# Substitutions in a minibinder against a Lachnoclostridium ABC transporter-related protein

The target is an ABC transporter-related protein from Lachnoclostridium, possibly a single domain of it.

Target sequence: MIRFVSIIYVKHVYLGGKMSKKTIVLQVVGLTKQYRGHKVVNCISLTGYSSEIFGILGQKGDGKTTIIKMVTGLLKKEEGTVIIGGYDLDYNYEDAIKEIGVLGNLPHLSEHLSGLENLYRFAKVKKIGKEQLEKVKILVSSQLDLYKKVKNYSAEMKLMLSIGISLLSNPKLIVLDEPTKDYNPIATRKVREFLKIISHEQGIGIVVSSTMLWEMEKLCDRVMILSKGVNLGTISIKELLDKDRNLEDFYLEQSSYYERKINVAEKGCTV

Starting binder, 68 residues: SSGSTGAERAARKARIAELQALRAELMEEVMEILDNGDEGDPEVRRKLVKIHKKKRAYLREILELAAQ

The predicted pose of the binder on its target:
């Protein structure tokens, strides 16, 4: 077996007026996918950091799910590079995939077992060490009742347990495609709080897609505006709010700017 | 085992180290671009694509050398 070299990059950033270290956990460069000559994803670049929740905001059909499938290796890209935890998805596939927790591939829960019994069962199957298991148990128990049988869990409790199980492998990145779609506001808030603990307190990078501007503003640290397969711009939510602006204003500004520059933007990845 | 001398193994190891240093230098350039630009800007996007193609070419050479 050939050992691959992982390169982890460190960036100094200001968070809330203080400098902190962040690691690049995801780098997507020039990602392109087309069907019958139509680019559903057109030269997308985005960077995800440890301890950060990165949002992909776009409408239905703008390419969110396609990006997520390519980033997680479930769909072959036409062009571009995806690096996860320092591993190139094309050259170091298995090592790259081990660094991802993905909602769509979460394990089947045993409904007649408690949340805790499910967690232990998957920890045994995955051969998870005692320290990581205890860390995940404490984290998940802070947000849901692990002694309750899963058949009596709400949808958000099942989701949070499933995310917890994905944390057993100690991933650097979690990728979620519209995780709270069709949830009521209380359930959505519970999941949001859980994701913030996972990312901001446990150092894991999160990439999340949604159509819901208001939810993305509450959840994310940075948001990319995705439209018709193109990145229209990325913004820090804190910077917007500090300037008494909101995500809707940014969205409208970027959409207007893109329409004026359409001829330049349509050149794509051509170097 | 008889197809590779100690000097040849040392040369391969030295080349791998050189390629990793080159990739690290390119990554510093990537970090500078990310600090000063928006990945939604077409010019930023083109610069990153160009650098990344070179980083991947070095990675391919590393993997080929490591397989010997």
């Amino acid at each position: 077996m050939i050992r691959f070299v992982s390169i982890i990059y460190v960036k100094h950033v200001y968070l809330g007026g203080k400098m902190s270290k962040k690691t690049i956990v995801l780098q997507v460069v020039g990602l392109t996918k087309q069907y019958r000559g139509h680019k559903v994803v057109n030269c997308i670049s985005l960077t995800g950091y440890s301890s950060e929740i990165f949002g992909i905001l776009g409408q239905k059909g703008d390419g969110k799910t396609t990006i997520i499938k390519m980033v997680t290796g479930l769909l072959k890209k036409e062009e571009g590079t995806v690096i996860i935890g320092g591993y190139d998805l094309d050259y170091n596939y298995e090592d790259a995939i081990k660094e991802i927790g993905v909602l769509g591939n979460l394990p089947h829960l045993s409904e007649h077992l408690s949340g805790l019994e499910n967690l232990y069962r998957f920890a045994k199957v995955k051969k998870i060490g005692k320290e990581q298991l205890e860390k995940v148990k404490i984290l998940v128990s802070s947000q849901l009742d692990l002694y309750k049988k899963v058949k009596n869990y709400s949808a958000e409790m099942k989701l949070m347990l499933s995310i917890g199980i994905s944390l057993l492998s100690n991933p650097k990145l979690i990728v979620l495609d519209e995780p709270t779609k069709d949830y009521n506001p209380i359930a959505t808030r519970k999941v949001r709080e859980f994701l913030k603990i996972i990312s901001h307190e446990q150092g894991i990078g999160i990439v999340v897609s949604s159509t819901m501007l208001w939810e993305m503003e509450k959840l994310c640290d940075r948001v990319m505006i995705l439209s018709k397969g193109v990145n229209l711009g990325t913004i820090s939510i804190k910077e917007l709010l500090d300037k008494d602006r909101n995500l809707e204003d940014f969205y409208l500004e970027q959409s207007s700017y893109y329409e004026r520059k359409i001829n330049v933007a349509e050149k794509g990845c051509t170097v | 085992s008889s197809g590779s001398t100690g000097a040849e193994r040392a040369a391969r190891k030295a080349r791998i180290a050189e390629l990793q240093a080159l990739r690290a230098e390119l990554m510093e350039e990537v970090m500078e671009i990310l600090d000063n630009g928006d990945e939604g800007d077409p010019e930023v996007r083109r610069k990153l694509v160009k650098i990344h193609k070179k980083k991947r070419a070095y990675l391919r050479e590393i993997l080929e050398l490591a397989a010997q």

The site centres on target strands carrying K11, V29 and S45 to T47, flanked by the N-terminal segment and a loop bearing D88, D90 and Y91. The binder covers it with two helices and their connecting loop. All structures and binding effects here are computed, not measured.

Each mutant is built on and compared with the template, the best design so far. Residues belong to the binder unless marked as the target's.

## 1. V49A+R56K

In helix 2, V49 grazes target V29, G30, C43 and V271, while R56 forms salt bridges with target D88 and D90 and packs against target T81 and Y91. The binder with V49A+R56K is predicted to be a far weaker hit than the template. It has no reliable pose. Alanine offers less surface and lysine fewer hydrogen-bond donors, but their effects cannot be separated here.

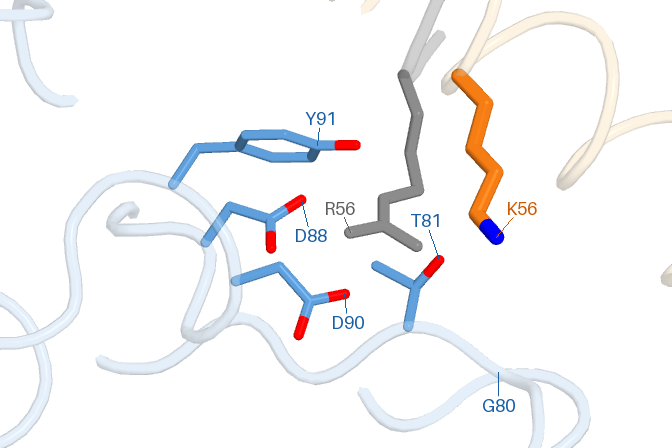
R56K near target D88, D90 and Y91, with the old side chain gray, the new one orange and target residues blue. In every panel, a dashed line is a polar contact in that particular model; only those that persist from model to model count as bonds in the text.

## 2. M31W

M31, in helix 1, rests against target K11 and I24. With M31W, the prediction is a much worse binder. No convincing pose emerges, perhaps because this template does not readily accommodate a rigid indole in place of flexible methionine.

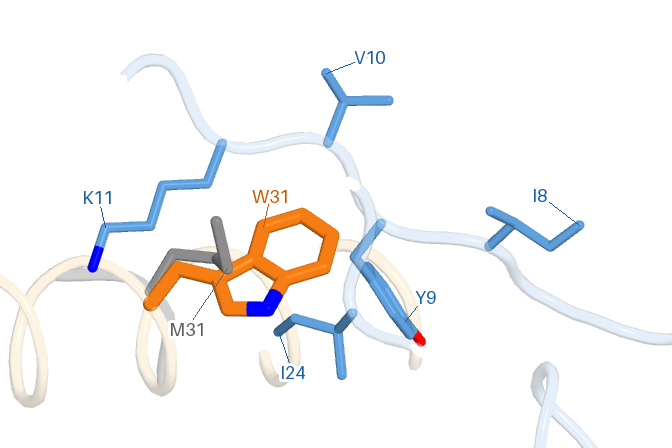
M31W laid onto the earlier design's pose, beside target Y9, K11 and I24.

## 3. A24E

A24, in helix 1, makes no consistent target contact. The A24E variant is predicted to bind the target better and becomes the template. E24 brushes target I7 and Y9; V49 gains packing on target V271, and L63 leaves target F4. These light contacts do not clearly explain the gain.

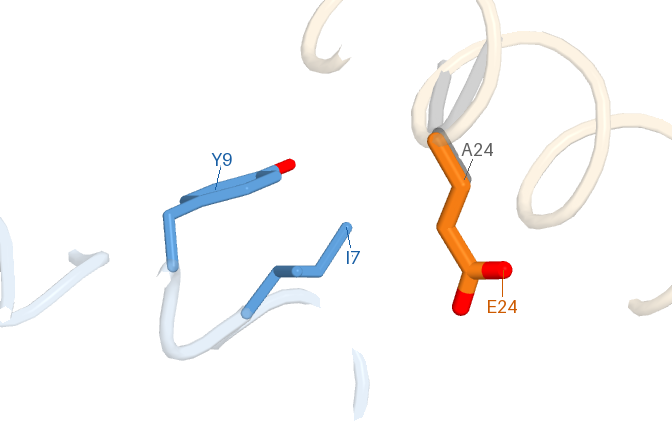
A24E beside target I7 and Y9.

## 4. I16M

I16, in helix 1, packs against target F4. The binder with I16M is a comparable hit in the prediction, and the template stays. M16 has no lasting target contact, so this packing appears dispensable.

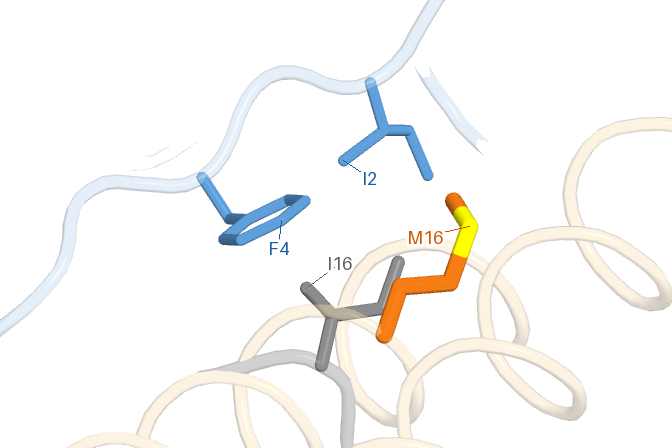
I16M near target I2 and F4.

## 5. L48F

L48, in helix 2, lightly touches target V29. L48F gives a far worse predicted binder. F48 still only skims that valine, while V49 loses its packing there and A66 leaves target I2. The ring may disturb the seating of helix 2 without adding useful surface.

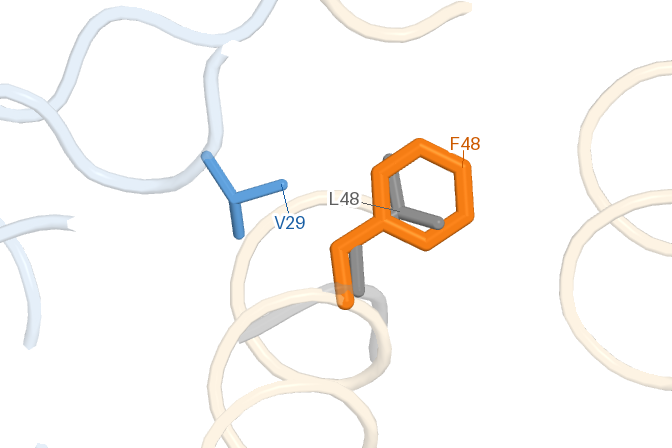
L48F beside target V29.

## 6. K53A+L59E

In helix 2, K53 lies against target V271, and L59 against target V5, D88 and Y91. The K53A+L59E variant is expected to bind much worse. Its placement is unresolved. A carboxylate beside target D88 and nonpolar neighbours is a plausible cause, though losing the lysine may also matter.

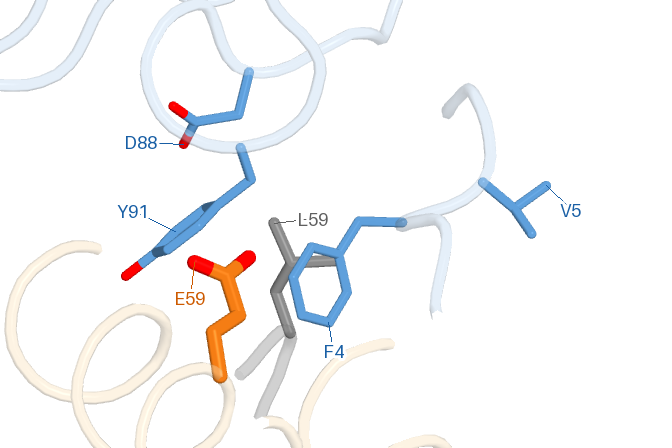
L59E among target F4, V5, D88 and Y91.

## 7. R60P

R60, in helix 2, packs against target Y91 and hydrogen-bonds to it. The binder with R60P is modelled as a hit comparable to the template, which is retained. P60 keeps the packing without the hydrogen bond, and V49 loses target V271. The bond seems inessential, although proline is ordinarily a risk within a helix.

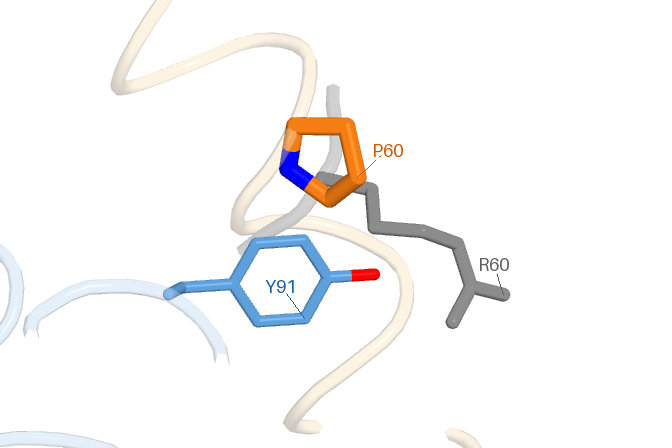
R60P next to target Y91.

## 8. R45F

R45, early in helix 2, packs against target C43. For R45F, the computed result is a far worse binder. No dependable pose is found. A bulky ring unable to hydrogen-bond may suit this partly polar strand surface poorly.

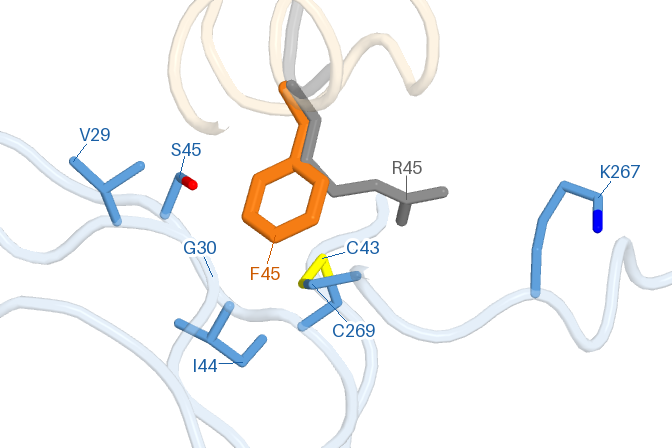
R45F laid onto the earlier design's pose, near target G30, C43 and S45.

## 9. R23W

R23, in helix 1, has only glancing contact with target V5 and I7. The R23W variant is predicted to bind far worse. It lacks a trustworthy pose. The light original contacts do not explain this, though added bulk or lost charge could.

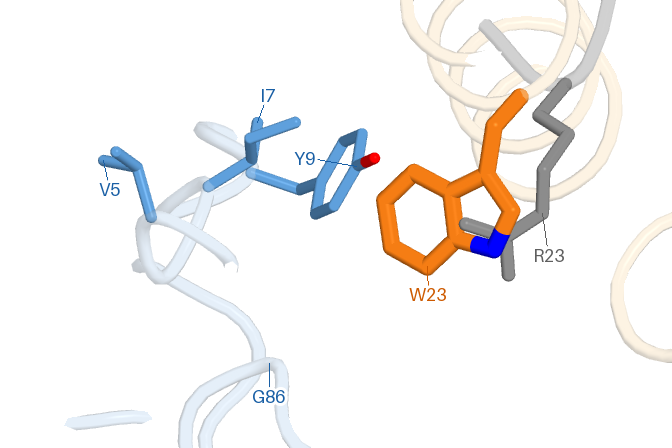
R23W near target V5, I7 and Y9.

## 10. M31W+K55M

M31 packs against target K11 and I24, while K55, in helix 2, grazes target Y9, Q27 and I83. The binder with M31W+K55M is a stronger predicted hit and becomes the template. W31 spreads across target Y9, V10, K11, K22, I24 and Y49, and M55 skims target I8 and Y9. R23, E24 and M27 gain packing on target I8, while V49 loses target V271.

The indole appears well suited to this broad patch of nonpolar groups and lysine stems. Yet M31W alone fared badly in mutant 2, so its fit probably depends on K55M, the inherited A24E, or both.

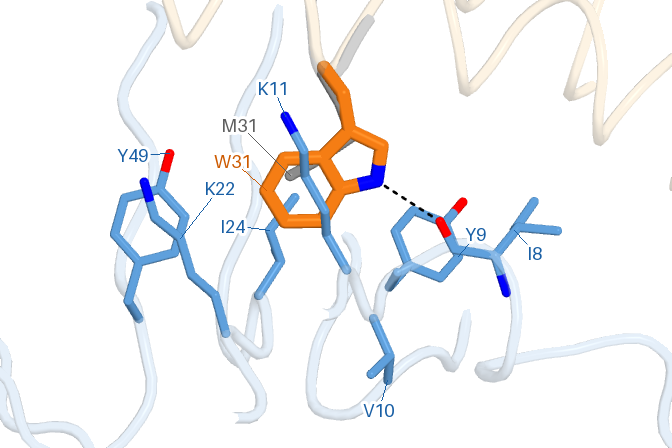
M31W among target Y9, V10, K11, K22, I24 and Y49.

## 11. Q20F+E24M

In helix 1, Q20 brushes target F4 and I8, and E24 packs against target I8. Q20F+E24M yields a much worse binder in the prediction. The pose shifts, putting F20 on target F4 and I7, and M24 on target Y9. R23 gains a salt bridge to target D88, and M27 and V30 reach target Q27 and V29, respectively. However, R23 and M27 leave target I8, and W31 leaves target V10. The greasier pair may pull helix 1 out of register; neither substitution is isolated.

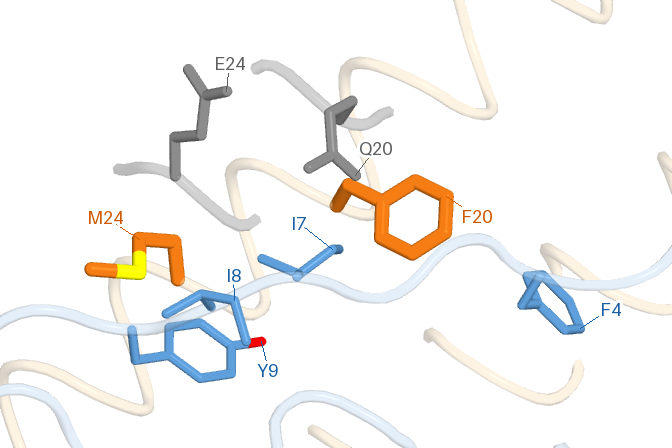
Q20F+E24M beside target F4, I7, I8 and Y9.

## 12. R45N

R45 now packs against target C43 and hydrogen-bonds to the backbone of target N231. The R45N variant is computed to bind better and is carried forward. N45 hydrogen-bonds to target S45 and the backbone of target C43. R46 gains packing on target G268, while R56 loses a hydrogen bond to target T81. A short amide probably matches this strand's polar groups better than long arginine or nonpolar phenylalanine.

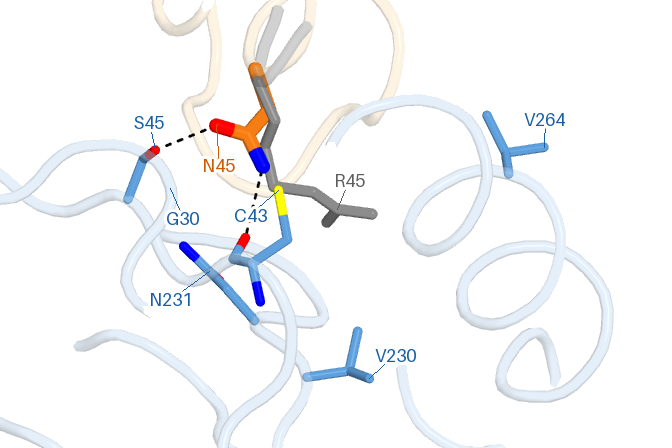
R45N near target C43, S45 and N231.

## 13. R56K

R56 forms salt bridges with target D88 and D90, packs against target T81 and Y91, and sits near the like charge of target K77. The binder with R56K is predicted to be a comparable hit, leaving the template unchanged. K56 keeps both salt bridges and the tyrosine contact, so either cation seems adequate. This casts suspicion on V49A in mutant 1, although the templates differ.

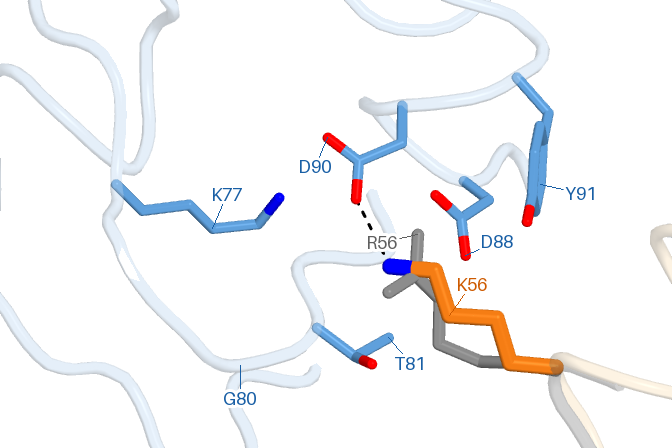
R56K among target K77, D88, D90 and Y91.

## 14. P42T

P42, at the start of helix 2, packs against target V264. P42T brings essentially no change in predicted binding and is not kept. T42 makes no persistent target contact, while I16 picks up target M1. The proline's contact looks peripheral.

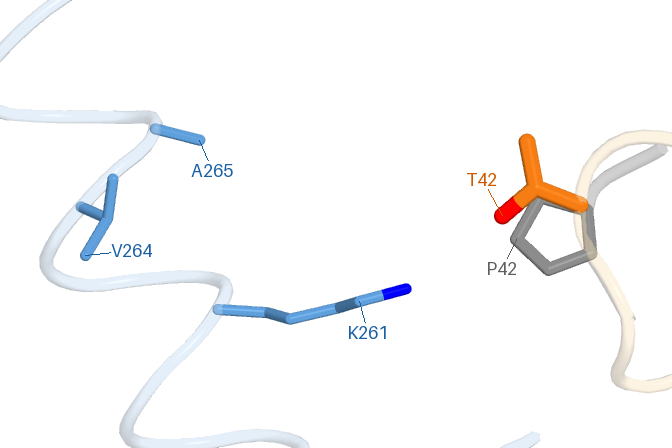
P42T near target K261, V264 and A265.

## 15. I62G

I62, late in helix 2, just reaches target F4. The I62G variant is expected to bind about as well, and the template stands. G62 grazes target I2. R23 gains hydrogen bonds to the backbone of target R3 and F4, and E24 meets target V5, while E24, M27 and W31 lose contacts with target I8. These exchanges may roughly cancel.

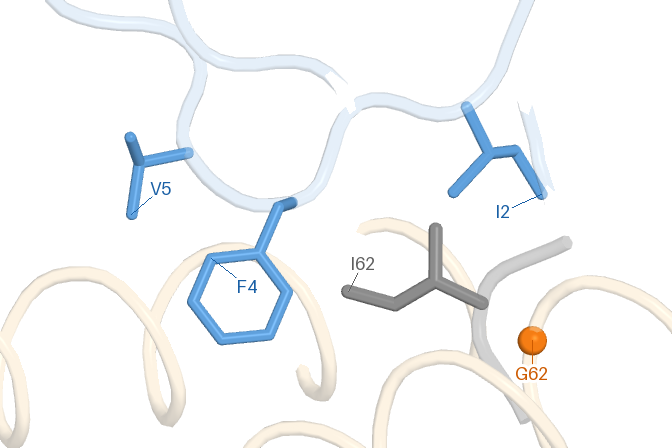
I62G near target I2, F4 and V5.

## 16. A66W

A66, near the binder's C-terminus, packs against target M1. The binder with A66W is modelled as a comparable hit and is not adopted. W66 merely brushes target M1 and F4, suggesting that the ring finds no pocket to fill.

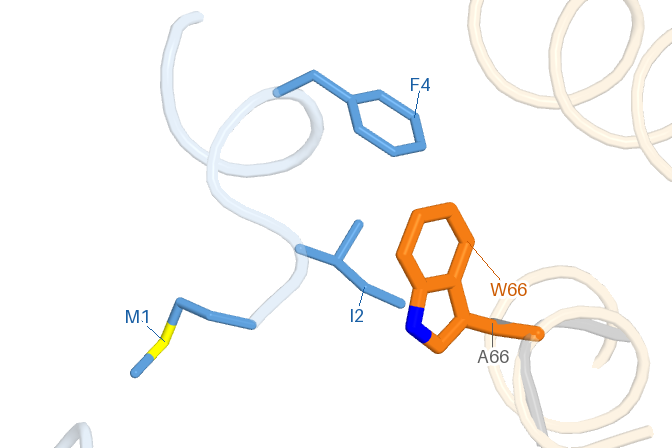
A66W near target M1, I2 and F4.

## What this target wants

The best design carries A24E+M31W+R45N+K55M and is predicted to bind far better than the start, with a confidently modelled interface.

Final binder: SSGSTGAERAARKARIAELQALREELMEEVWEILDNGDEGDPEVNRKLVKIHKKMRAYLREILELAAQ

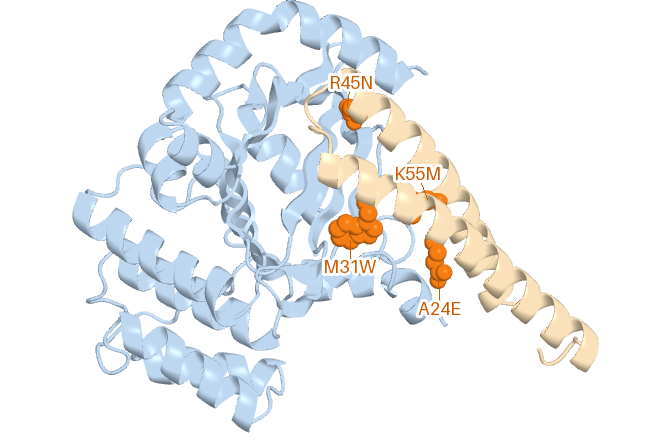
The final complex, with the target pale blue, the binder pale orange and side chains that differ from the start as orange spheres.

On helix 1, the predictions favor W31 across the patch around target Y9, K11 and I24, in the company of E24 and M55. Q20, E24 and M27 line the target's N-terminal segment. On helix 2, they favor a short polar amide at 45, facing target C43 and S45, and arginine or lysine at 56, facing target D88 and D90. Nonpolar V49 and L59 are worth keeping, though each was changed only within a pair.

Other final contacts remain untested by substitution. D35 forms salt bridges with target K11 and K22, D38 and E39 hydrogen-bond to target T234 and T47, respectively, and H52 hydrogen-bonds to target Q27.

Positions 16, 42, 60, 62 and 66 tolerate the substitutions tried, without gain. The predictions disfavor the aromatics tried at 23, 45 and 48, M31W alone on the starting design, and the pairs V49A+R56K, K53A+L59E and Q20F+E24M.